The target was the NTP pyrophosphohydrolase MazG-like domain-containing protein from Pasteurellaceae.

Target sequence: MQQLIKNIEQWAENRNLINGSTPQKQMLKLMEEFGELCGGIARNNPEMIKDAIGDCFVVLVILRKQCKLDEELVYDIHCDNFQDYITSVISSLAQINESLGWDNITVECEISAVVGWLDYIAEYYNLNFQDCIAHAYDQIKDRKGKMIDGVFVKEEDL

Starting antibody Fv, with VH and VL each numbered sequentially: VH: QVHLQQSGAELMKPGASVKISCKATGYTFTDYHIEWVKQRPGHGLEWLGEIVVETGRTHYNEKFKGKATFTTDTSSNTAYMQLSSLTSEDSAVYYCSRLDLSQREDYWGQGTSVTVSS VL: DIVMTQATPSIPVTPGESVSISCRSNKSANPGGIFELLYWFLQRPGQSPRLLIFRASERISGVPDRFSGSGSGTAFTLRISRVEAADVGIYFCLQYDYGTYTFGAGTKLELK

Predicted starting complex, target first:
Amino acid sequence: MQQLIKNIEQWAENRNLINGSTPQKQMLKLMEEFGELCGGIARNNPEMIKDAIGDCFVVLVILRKQCKLDEELVYDIHCDNFQDYITSVISSLAQINESLGWDNITVECEISAVVGWLDYIAEYYNLNFQDCIAHAYDQIKDRKGKMIDGVFVKEEDL
Amino acid sequence: QVHLQQSGAELMKPGASVKISCKATGYTFTDYHIEWVKQRPGHGLEWLGEIVVETGRTHYNEKFKGKATFTTDTSSNTAYMQLSSLTSEDSAVYYCSRLDLSQREDYWGQGTSVTVSS
Amino acid sequence: DIVMTQATPSIPVTPGESVSISCRSNKSANPGGIFELLYWFLQRPGQSPRLLIFRASERISGVPDRFSGSGSGTAFTLRISRVEAADVGIYFCLQYDYGTYTFGAGTKLELK
């Protein structure tokens, strides 16, 4: 897990995503990827769920780095009911967005809560959380492109 | 080598105002917040609020809203707290602190004693 | 509003004894289900406060292992085994809650 996180951070630094973009832009990306996760769940599509879990995690790692949250990521949560994911993640996303720029204690806590839900959702669908992340990193590690107006644009979309 | 150096003790009359300084050295001042904390003998510690140095935004404990005012001067790396309409309840030691509990770090000034006498 | 209670304002102790300091809150310190946002500080005589225990149970670098924090939710304990003269001071708990810091009133540890 820690090596995957370091690889994602290095990938993001090499593309100037840490200092060349903003937490607010990453938050928009996170909303997009969470929407795709919800889409996968609504369709009961394990491949969509796997892809979206990994993509959400990548965005969260980048967001943590932009906020200079250097502590080890902790994400063990106690979840009693899978159906609570929508309310719990939405609540955490709203609180992250409200706290950006001034309350890094809350940002760290709520990001960790979202990661914990991603792990739980993976388990619920018989997916391995690290495999979801490794899959997402494998898809981006050799990706070419450049920053345009604070957004990473893939070479094929230029 | 992070240091927060506070101004000296203040002896004040009721109804006056006082301004306490907190000079930061050993780090990039605009990268961190400054917290203000009050300590009265027998009453423990009370958080007064914070200032986000980069933006100048403040967040006050509701109990002290209107009593305390936070400012900064980034050219001198100094944070300020002004206490207004002083009463005997404002007699305390006041600390500035860089509390970054997201990073397990805390740095405190030496404290400034404010005494309000009749 | 959060109310932090340290019920015991002072504890006299003989060097080498163990002591427990309690802290209670009217609101859970674990709002996201991940972290206990509860911290312990020590203020030695004539000094400023310093962080001792991070997130209920994690010692800050340089803190001896005879200090241990425990608890969850609304009830927390700092245990000091084999108390030494250097442990004298006032122990404060602090709860962080969405941008606000709330300290307890403190528990003074004194040698007999």
């Amino acid at each position: 897990m820690q090596q995957l996180i370091k690889n994602i951070e290095q990938w993001a630094e090499n593309r100037n995503l840490i200092n060349g973009s903003t937490p607010q832009k990453q938050m928009l990306k996170l909303m997009e990827e969470f929407g795709e996760l919800c889409g996968g769940i609504a369709r009961n599509n394990p491949e969509m769920i796997k892809d979206a879990i990994g993509d959400c995690f990548v965005v969260l790692v980048i967001l943590r780095k932009q906020c200079k949250l250097d502590e080890e990521l902790v994400y063990d949560i106690h979840c009693d009911n899978f159906q609570d994911y929508i309310t719990s993640v939405i609540s955490s996303l709203a609180q992250i967005n409200e706290s950006l720029g001034w309350d890094n204690i809350t940002v760290e806590c709520e990001i960790s809560a979202v990661v914990g839900w991603l792990d739980y959702i993976a388990e619920y669908y018989n997916l391995n959380f690290q495999d979801c992340i490794a899959h997402a990193y494998d898809q981006i590690k050799d990706r070419k492109g450049k920053m345009i107006d604070g957004v990473f644009v893939k070479e094929e979309d230029l | 080598q992070v240091h927060l150096q506070q101004s000296g003790a203040e002896l004040m009359k009721p109804g006056a105002s006082v301004k306490i300084s907190c000079k930061a050295t050993g780090y990039t001042f605009t990268d961190y917040h400054i917290e203000w904390v009050k300590q009265r003998p027998g009453h423990g510690l009370e958080w007064l609020g914070e200032i986000v140095v980069e933006t100048g935004r403040t967040h006050y404990n509701e109990k002290f809203k209107g009593k305390a005012t936070f400012t900064t001067d980034t050219s001198s790396n100094t944070a300020y707290m002004q206490l207004s309409s002083l009463t005997s309840e404002d007699s305390a030691v006041y600390y500035c602190s860089r509390l970054d509990l997201s990073q397990r770090e805390d740095y405190w000034g030496q404290g400034t004693s404010v005494t309000v006498s009749s | 509003d959060i109310v932090m209670t340290q019920a015991t304002p002072s504890i006299p102790v003989t060097p080498g004894e163990s002591v427990s300091i309690s802290c209670r809150s009217n609101k859970s310190a674990n709002p996201g289900g991940i972290f206990e946002l509860l911290y312990w500080f020590l203020q030695r005589p004539g000094q400023s406060p310093r962080l001792l225990i991070f997130r209920a149970s994690e010692r800050i670098s340089g803190v001896p292992d005879r200090f241990s924090g425990s608890g969850s939710g609304t009830a927390f304990t700092l245990r000091i085994s084999r108390v030494e003269a250097a442990d004298v001071g006032i122990y404060f708990c602090l709860q962080y809650d969405y941008g606000t810091y709330t300290f307890g009133a403190g528990t003074k540890l004194e040698l007999k």

All structures and binding effects described here were predicted by computer, not measured in a laboratory.

## Mutant 1

For VH D31T with VL Y39G, predicted target affinity was far lower than for the starting design, which remained the reference (the best design so far). VH Asp31 in CDR-H1 had only grazed target Lys68, and VL Tyr39 in CDR-L1 had only grazed target Ile105, yet the mutant could not be placed reliably on the target. Such light contacts did not explain the drop. Replacing an aromatic ring with glycine may have removed support for the binding loops, but neither mutation was tested alone.

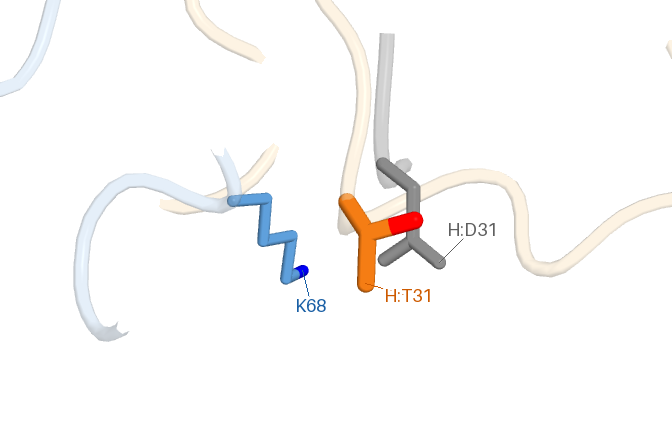
VH D31T beside target Lys68, with the old side chain gray, the new one orange and the target blue. Throughout, dashed lines are the polar contacts of just the one model drawn; the discussion ignores those that don't recur across predictions.

## Mutant 2

There was reason to expect that VL I34L with VL Y96F made binding much weaker, and both were discarded. In CDR-L1, Leu34 kept most of the isoleucine's partners but traded target Val74 for Asp76. In CDR-L3, Phe96 still lay against target Asp103 and Ile105 but lacked the hydroxyl that had hydrogen-bonded to Asp103. VH Leu101 and Ser102 also lost their hold on target Ile105, suggesting that even conservative swaps could disturb a neighboring loop.

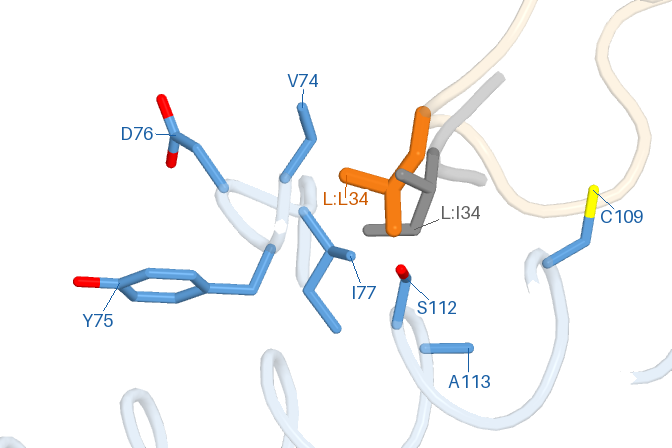
VL I34L with target Val74, Tyr75, Asp76, Ile77, Ser112 and Ala113.

## Mutant 3

Within the binder, VH L101A and VL G32Y together decreased predicted affinity, so the reference stood. The smaller Ala101 in CDR-H3 still reached target Ile105. Tyr32 in CDR-L1 rested on Cys109 and Glu110 of a target helix, where glycine had made only glancing contact. However, VH His33 lost its hydrogen bond to the target Trp102 backbone, and CDR-H3 lost packing against target Asn104 and Glu71. Either the trimmed leucine or the bulky new ring could have been responsible.

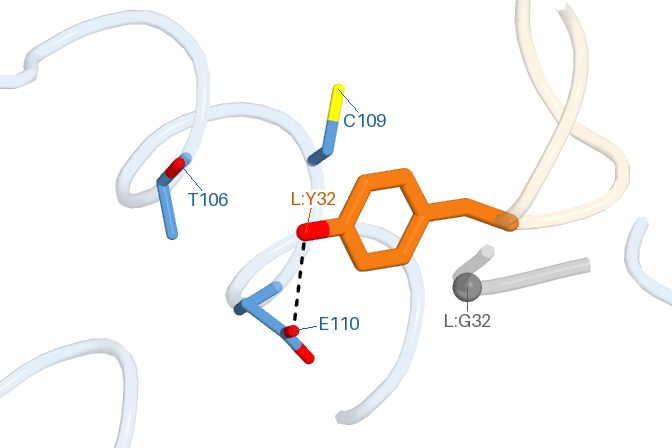
VL G32Y with target Thr106, Cys109 and Glu110.

## Mutant 4

For VL G33T with VL Y96V, computed affinity was similar to the reference, and neither was kept. Gly33 in CDR-L1 had brushed target Asp76 and Ile77, whereas threonine found no lasting partner. VL Val96 retained contact with target Ile105 but gave up the hydrogen bond to Asp103. That bond therefore seemed dispensable here, although new packing between VL Leu37 and target Cys109 may have compensated.

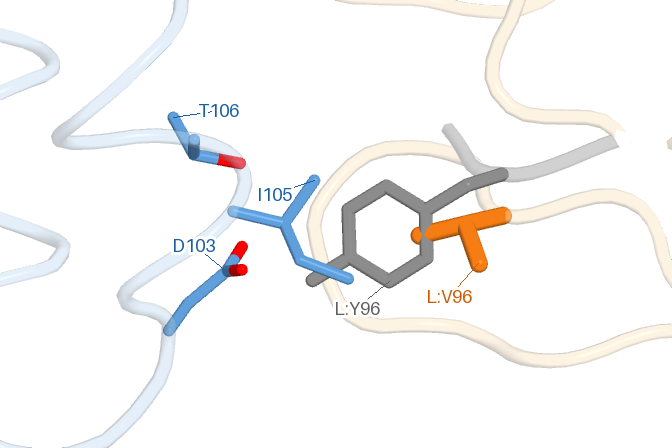
VL Y96V with target Asp103, Ile105 and Thr106.

## Mutant 5

VH D31Y with VL I34F was expected to make binding much weaker, and the pair was dropped. No reliable bound arrangement emerged. VH Asp31 had been peripheral, while VL Ile34 had nestled between target loop residues Val74, Tyr75 and Ile77 and helix residues Ser112 and Ala113. A rigid phenyl ring may have fitted that space poorly. Still, both mutants that altered VH Asp31 fared badly, so the blame could not be assigned.

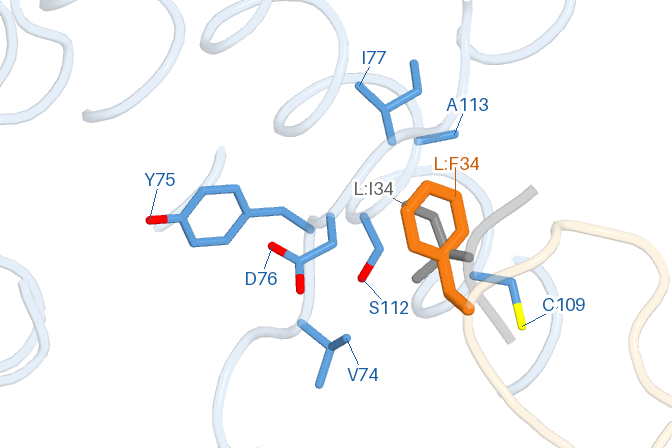
VL I34F with target Val74, Tyr75, Ile77, Ser112 and Ala113.

## Mutant 6

The VH S102T and VL P31R mutations increased the binder's predicted affinity, and this mutant became the reference. With its extra methyl group, Thr102 in CDR-H3 kept the serine's contacts with target Asn104 and Ile105 and added Leu69. In CDR-L1, Pro31 had made no consistent contact, but the long arginine hydrogen-bonded to target Thr106 and lay against Cys109. Together these gains apparently outweighed the loss of hydrogen bonds from VH His33 and Gln103 to the target backbone.

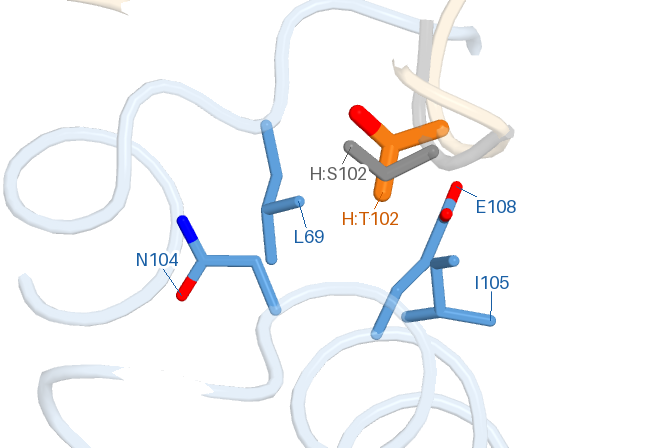
VH S102T with target Leu69, Asn104, Ile105 and Glu108.

## Mutant 7

For VH Q103R with VL Y96H, modelled affinity was higher than for the reference, and both were carried forward. Gln103 in CDR-H3 had only skimmed target Lys68 and Glu71. Arginine hydrogen-bonded to the Lys68 backbone and formed a salt bridge with Asp70, a plausible match for this acidic stretch of target loop. VL His96 preserved the tyrosine's hydrogen bond to target Asp103 and its contact with Ile105 using a smaller ring. VL Tyr101 also settled against target Ile105, and VH His33 regained its backbone bond. Either mutation could have driven the gain.

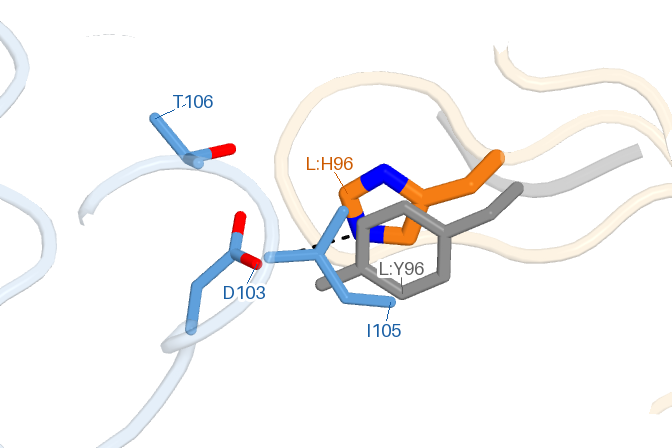
VL Y96H with target Asp103, Ile105 and Thr106.

## Mutant 8

There was reason to expect weaker binding from VH R103K with VL G99D, so neither was adopted. VH Lys103 kept the positive charge and the bond to the target Lys68 backbone, but it leaned on Glu71 and missed the Asp70 salt bridge. In CDR-L3, Asp99 retained the glycine's backbone hydrogen bond to target Asp103 while bringing like charges close together. VH His33 and Val52 also lost interactions with target Trp102. The missing bridge and the repulsion were both plausible costs.

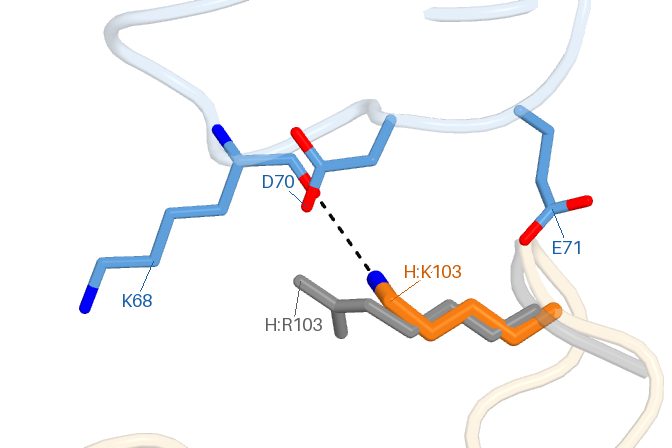
VH R103K with target Lys68, Asp70 and Glu71.

## Mutant 9

Within the binder, VH R57L and VH T102V left predicted affinity about the same and were not retained. Leu57 in CDR-H2 largely lost the arginine's contact with target Trp102. VH Val102, shaped much like threonine, kept target Leu69, Asn104 and Ile105 as partners, suggesting that this packing did not need a hydroxyl. Salt bridges from VH Asp31 to target Lys68 and from VH Arg103 to target Asp70 also disappeared, so neither looked essential.

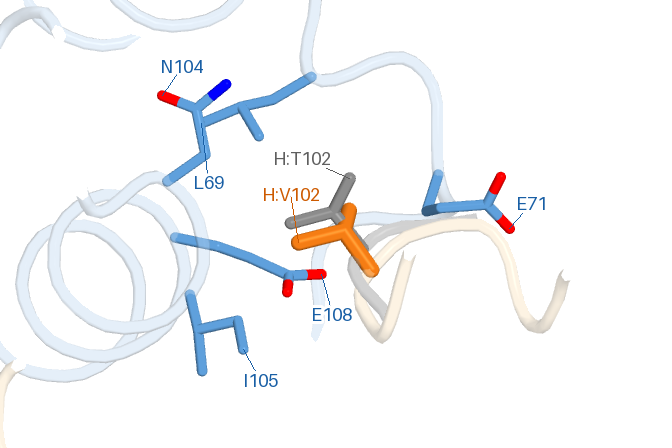
VH T102V with target Leu69, Asn104 and Ile105.

## Mutant 10

For VL G32H, predicted affinity was higher than for the reference, which it replaced. Glycine had made only faint contact with target Ile77 and Ala113. Histidine packed along the target helix at Cys109, Glu110 and Ala113 and hydrogen-bonded to Glu110. Its neighbor VL Arg31 gained a salt bridge to the same glutamate, while VL Ile34 shifted from target Ser112 and Ala113 toward Val74.

Here the credit belonged to a single mutation. A compact polar ring probably suited the site by covering the helix surface while pairing with its carboxylate. The tyrosine in mutant 3 had made no such bond, though VH L101A clouded that comparison.

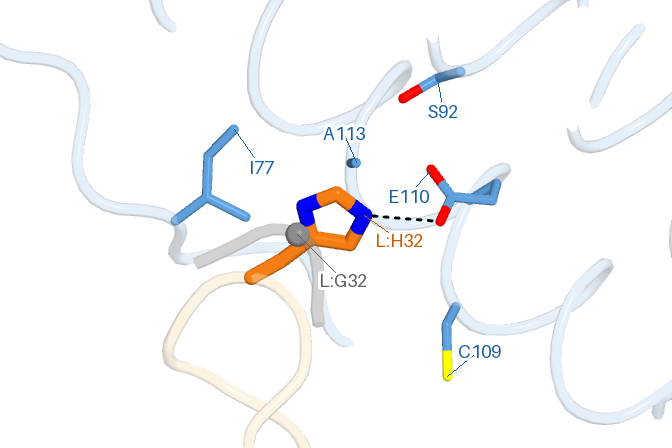
VL G32H with target Ile77, Cys109, Glu110 and Ala113.

## Mutant 11

VH T58V was expected to make binding neither stronger nor weaker, and the reference stayed. Neither threonine nor valine at this CDR-H2 position engaged the target consistently, so exchanging a hydroxyl for a methyl group probably had little to act on.

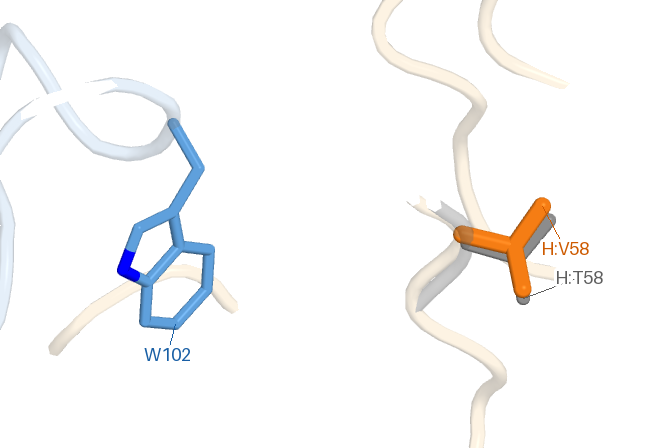
VH T58V with target Trp102.

## Mutant 12

The VH E50F and VH T102Y mutations did not appreciably alter computed affinity and were set aside. Phe50 in CDR-H2 packed against target Trp102, which glutamate had hardly reached. VH Tyr102 kept target Leu69, exchanged Asn104 and Ile105 for Glu71 and Glu108, and hydrogen-bonded to the backbone of Asp70 and Glu71. Meanwhile, VH His33 swapped packing on target Trp102 for a backbone bond, and VL Arg31 lost its bond to target Thr106. The larger rings seemed to redistribute contacts without a net benefit.

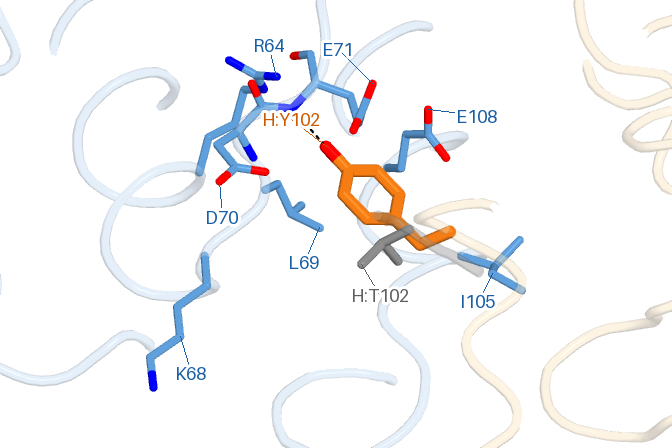
VH T102Y with target Leu69, Asp70, Glu71, Ile105 and Glu108.

## Mutant 13

For VH T58V with VL Y101F, modelled affinity was similar to the reference, which was retained. VH Val58 again had no stable partner. Phe101 in CDR-L3 met target Ile105 as tyrosine had, suggesting that the ring was enough for this nonpolar contact. The hydrogen bond from VL Arg31 to target Thr106 was lost without an evident penalty.

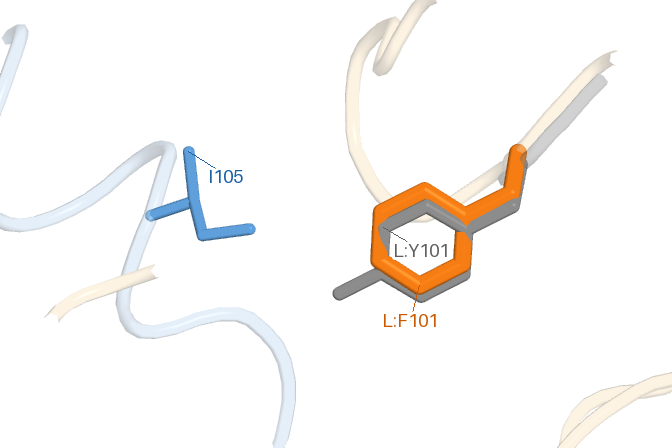
VL Y101F with target Ile105.

## Mutant 14

There was reason to expect that VH R103Q with VL H32G made binding weaker, so these returns to the starting residues were rejected. VH Gln103 still bonded to the target Lys68 backbone but had no charge to pair with Asp70. VL Gly32 gave up the histidine's helix packing and its hydrogen bond to target Glu110, and the salt bridge from VL Arg31 went too. This agreed with mutant 10, although it left the separate value of VH Arg103 unresolved.

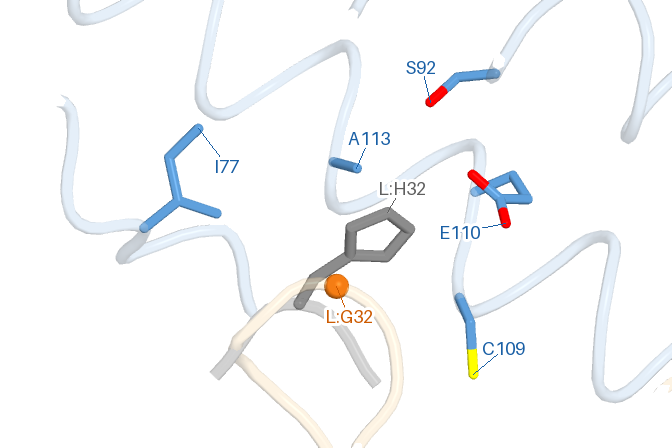
VL H32G with target Ile77, Cys109, Glu110 and Ala113.

## Mutant 15

Within the binder, VH T58D and VL G99A left predicted affinity essentially unchanged, and neither was carried forward. VH Asp58 just reached target Trp102, where threonine had made no regular contact. VL Ala99 kept the backbone hydrogen bond to target Asp103 and added packing against it. That position apparently had room for a small side chain, since the bond came from the main chain.

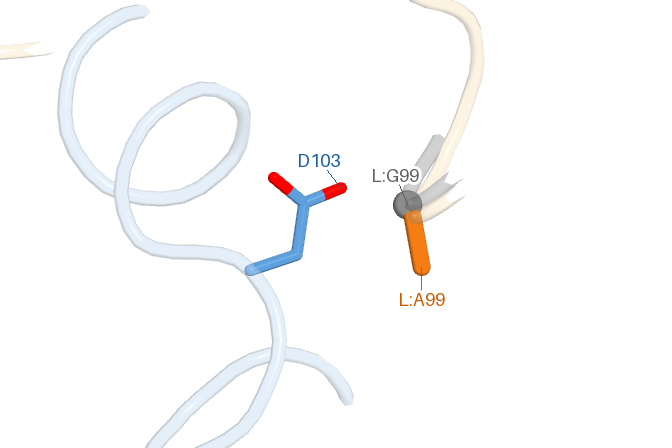
VL G99A with target Asp103.

## Mutant 16

For VL Y98N with VL G99D, computed affinity was similar, and the reference stood. In CDR-L3, Asn98 lost the tyrosine's packing against target Gln95 and Thr106 and only brushed Asp103. VL Asp99 again kept its backbone bond while placing a negative charge beside target Asp103. The contacts did not explain why this was tolerated. The result hinted that VH R103K had mattered in mutant 8, but the backgrounds differed.

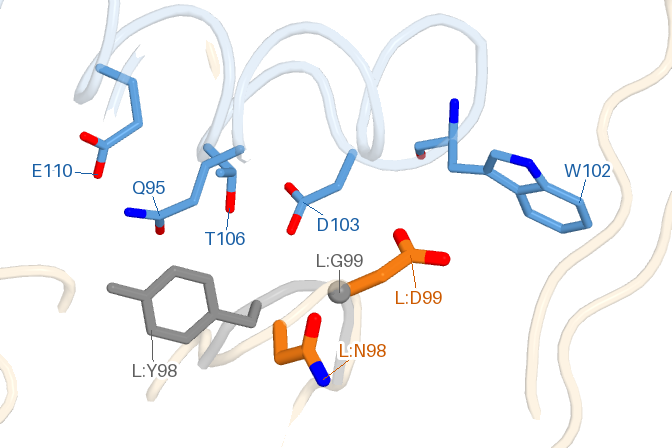
VL Y98N and G99D with target Gln95, Asp103 and Thr106.

## Mutant 17

VH R57H was expected to make binding neither stronger nor weaker, and it was not kept. Arginine had rested against target Trp102, whereas histidine made no persistent contact. As in mutant 9, that interaction looked expendable, perhaps because VH His33, Val52 and His59 still surrounded the tryptophan.

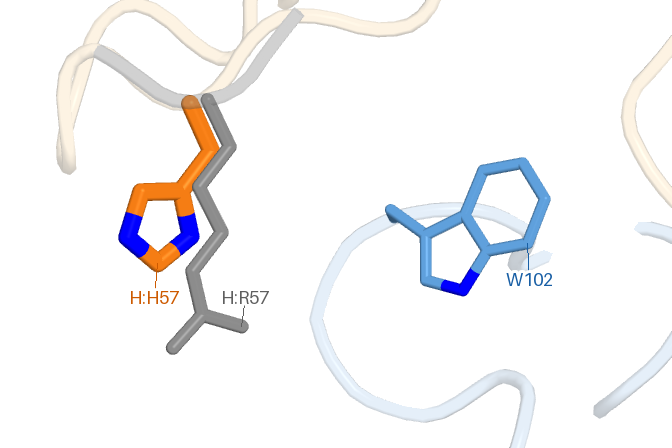
VH R57H with target Trp102.

## The final design and what the target favored

The best design was mutant 10, carrying VH S102T and Q103R together with VL P31R, G32H and Y96H. Its predicted binding was far stronger than that of the starting design, and its interface was modelled with confidence.

Final sequence: VH: QVHLQQSGAELMKPGASVKISCKATGYTFTDYHIEWVKQRPGHGLEWLGEIVVETGRTHYNEKFKGKATFTTDTSSNTAYMQLSSLTSEDSAVYYCSRLDLTRREDYWGQGTSVTVSS VL: DIVMTQATPSIPVTPGESVSISCRSNKSANRHGIFELLYWFLQRPGQSPRLLIFRASERISGVPDRFSGSGSGTAFTLRISRVEAADVGIYFCLQHDYGTYTFGAGTKLELK

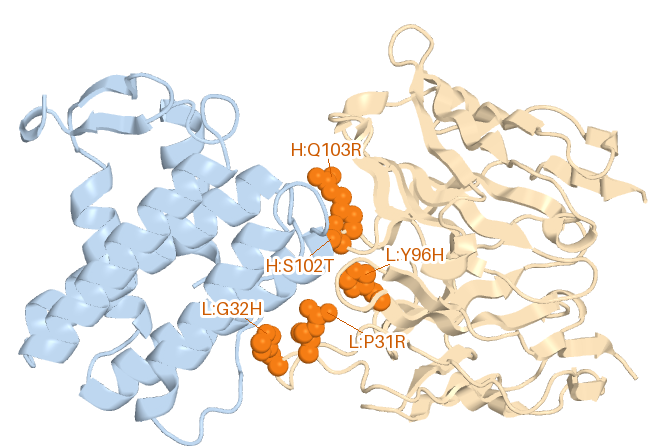
The final complex, with the target pale blue, the binder pale orange and the side chains that differ from the start as orange spheres.

The predictions favored nonpolar packing combined with polar partners for the target's acidic residues. Target Ile105 was enclosed by VH Leu101 and Thr102 and VL Leu37, His96 and Tyr101. Target Trp102 lay against CDR-H1 and CDR-H2, while VL Ile34 and Phe35 covered the area around target Val74. Threonine, valine and tyrosine all appeared workable at VH 102, as did tyrosine or phenylalanine at VL 101.

The clearest preference was for histidine over glycine at VL 32, where it could both pack and hydrogen-bond to target Glu110. Arginines at VL 31 and VH 103, reaching target Glu110 and Asp70, and histidine at VL 96, facing target Asp103, were favored as parts of paired mutations. VH Arg104 and VL Arg55 formed salt bridges with target Glu71 and Glu108 but were never varied.

The predictions argued for caution in replacing VL Ile34 or VH Asp31, stripping down VL Tyr39 or VH Leu101, or exchanging VH Arg103, although all of that evidence came from double mutants. The mutations tried at VH 57 and 58 made little difference. Overall, predicted affinity rose when the nonpolar contacts were largely preserved and positive or hydrogen-bonding side chains reached the carboxylates around them.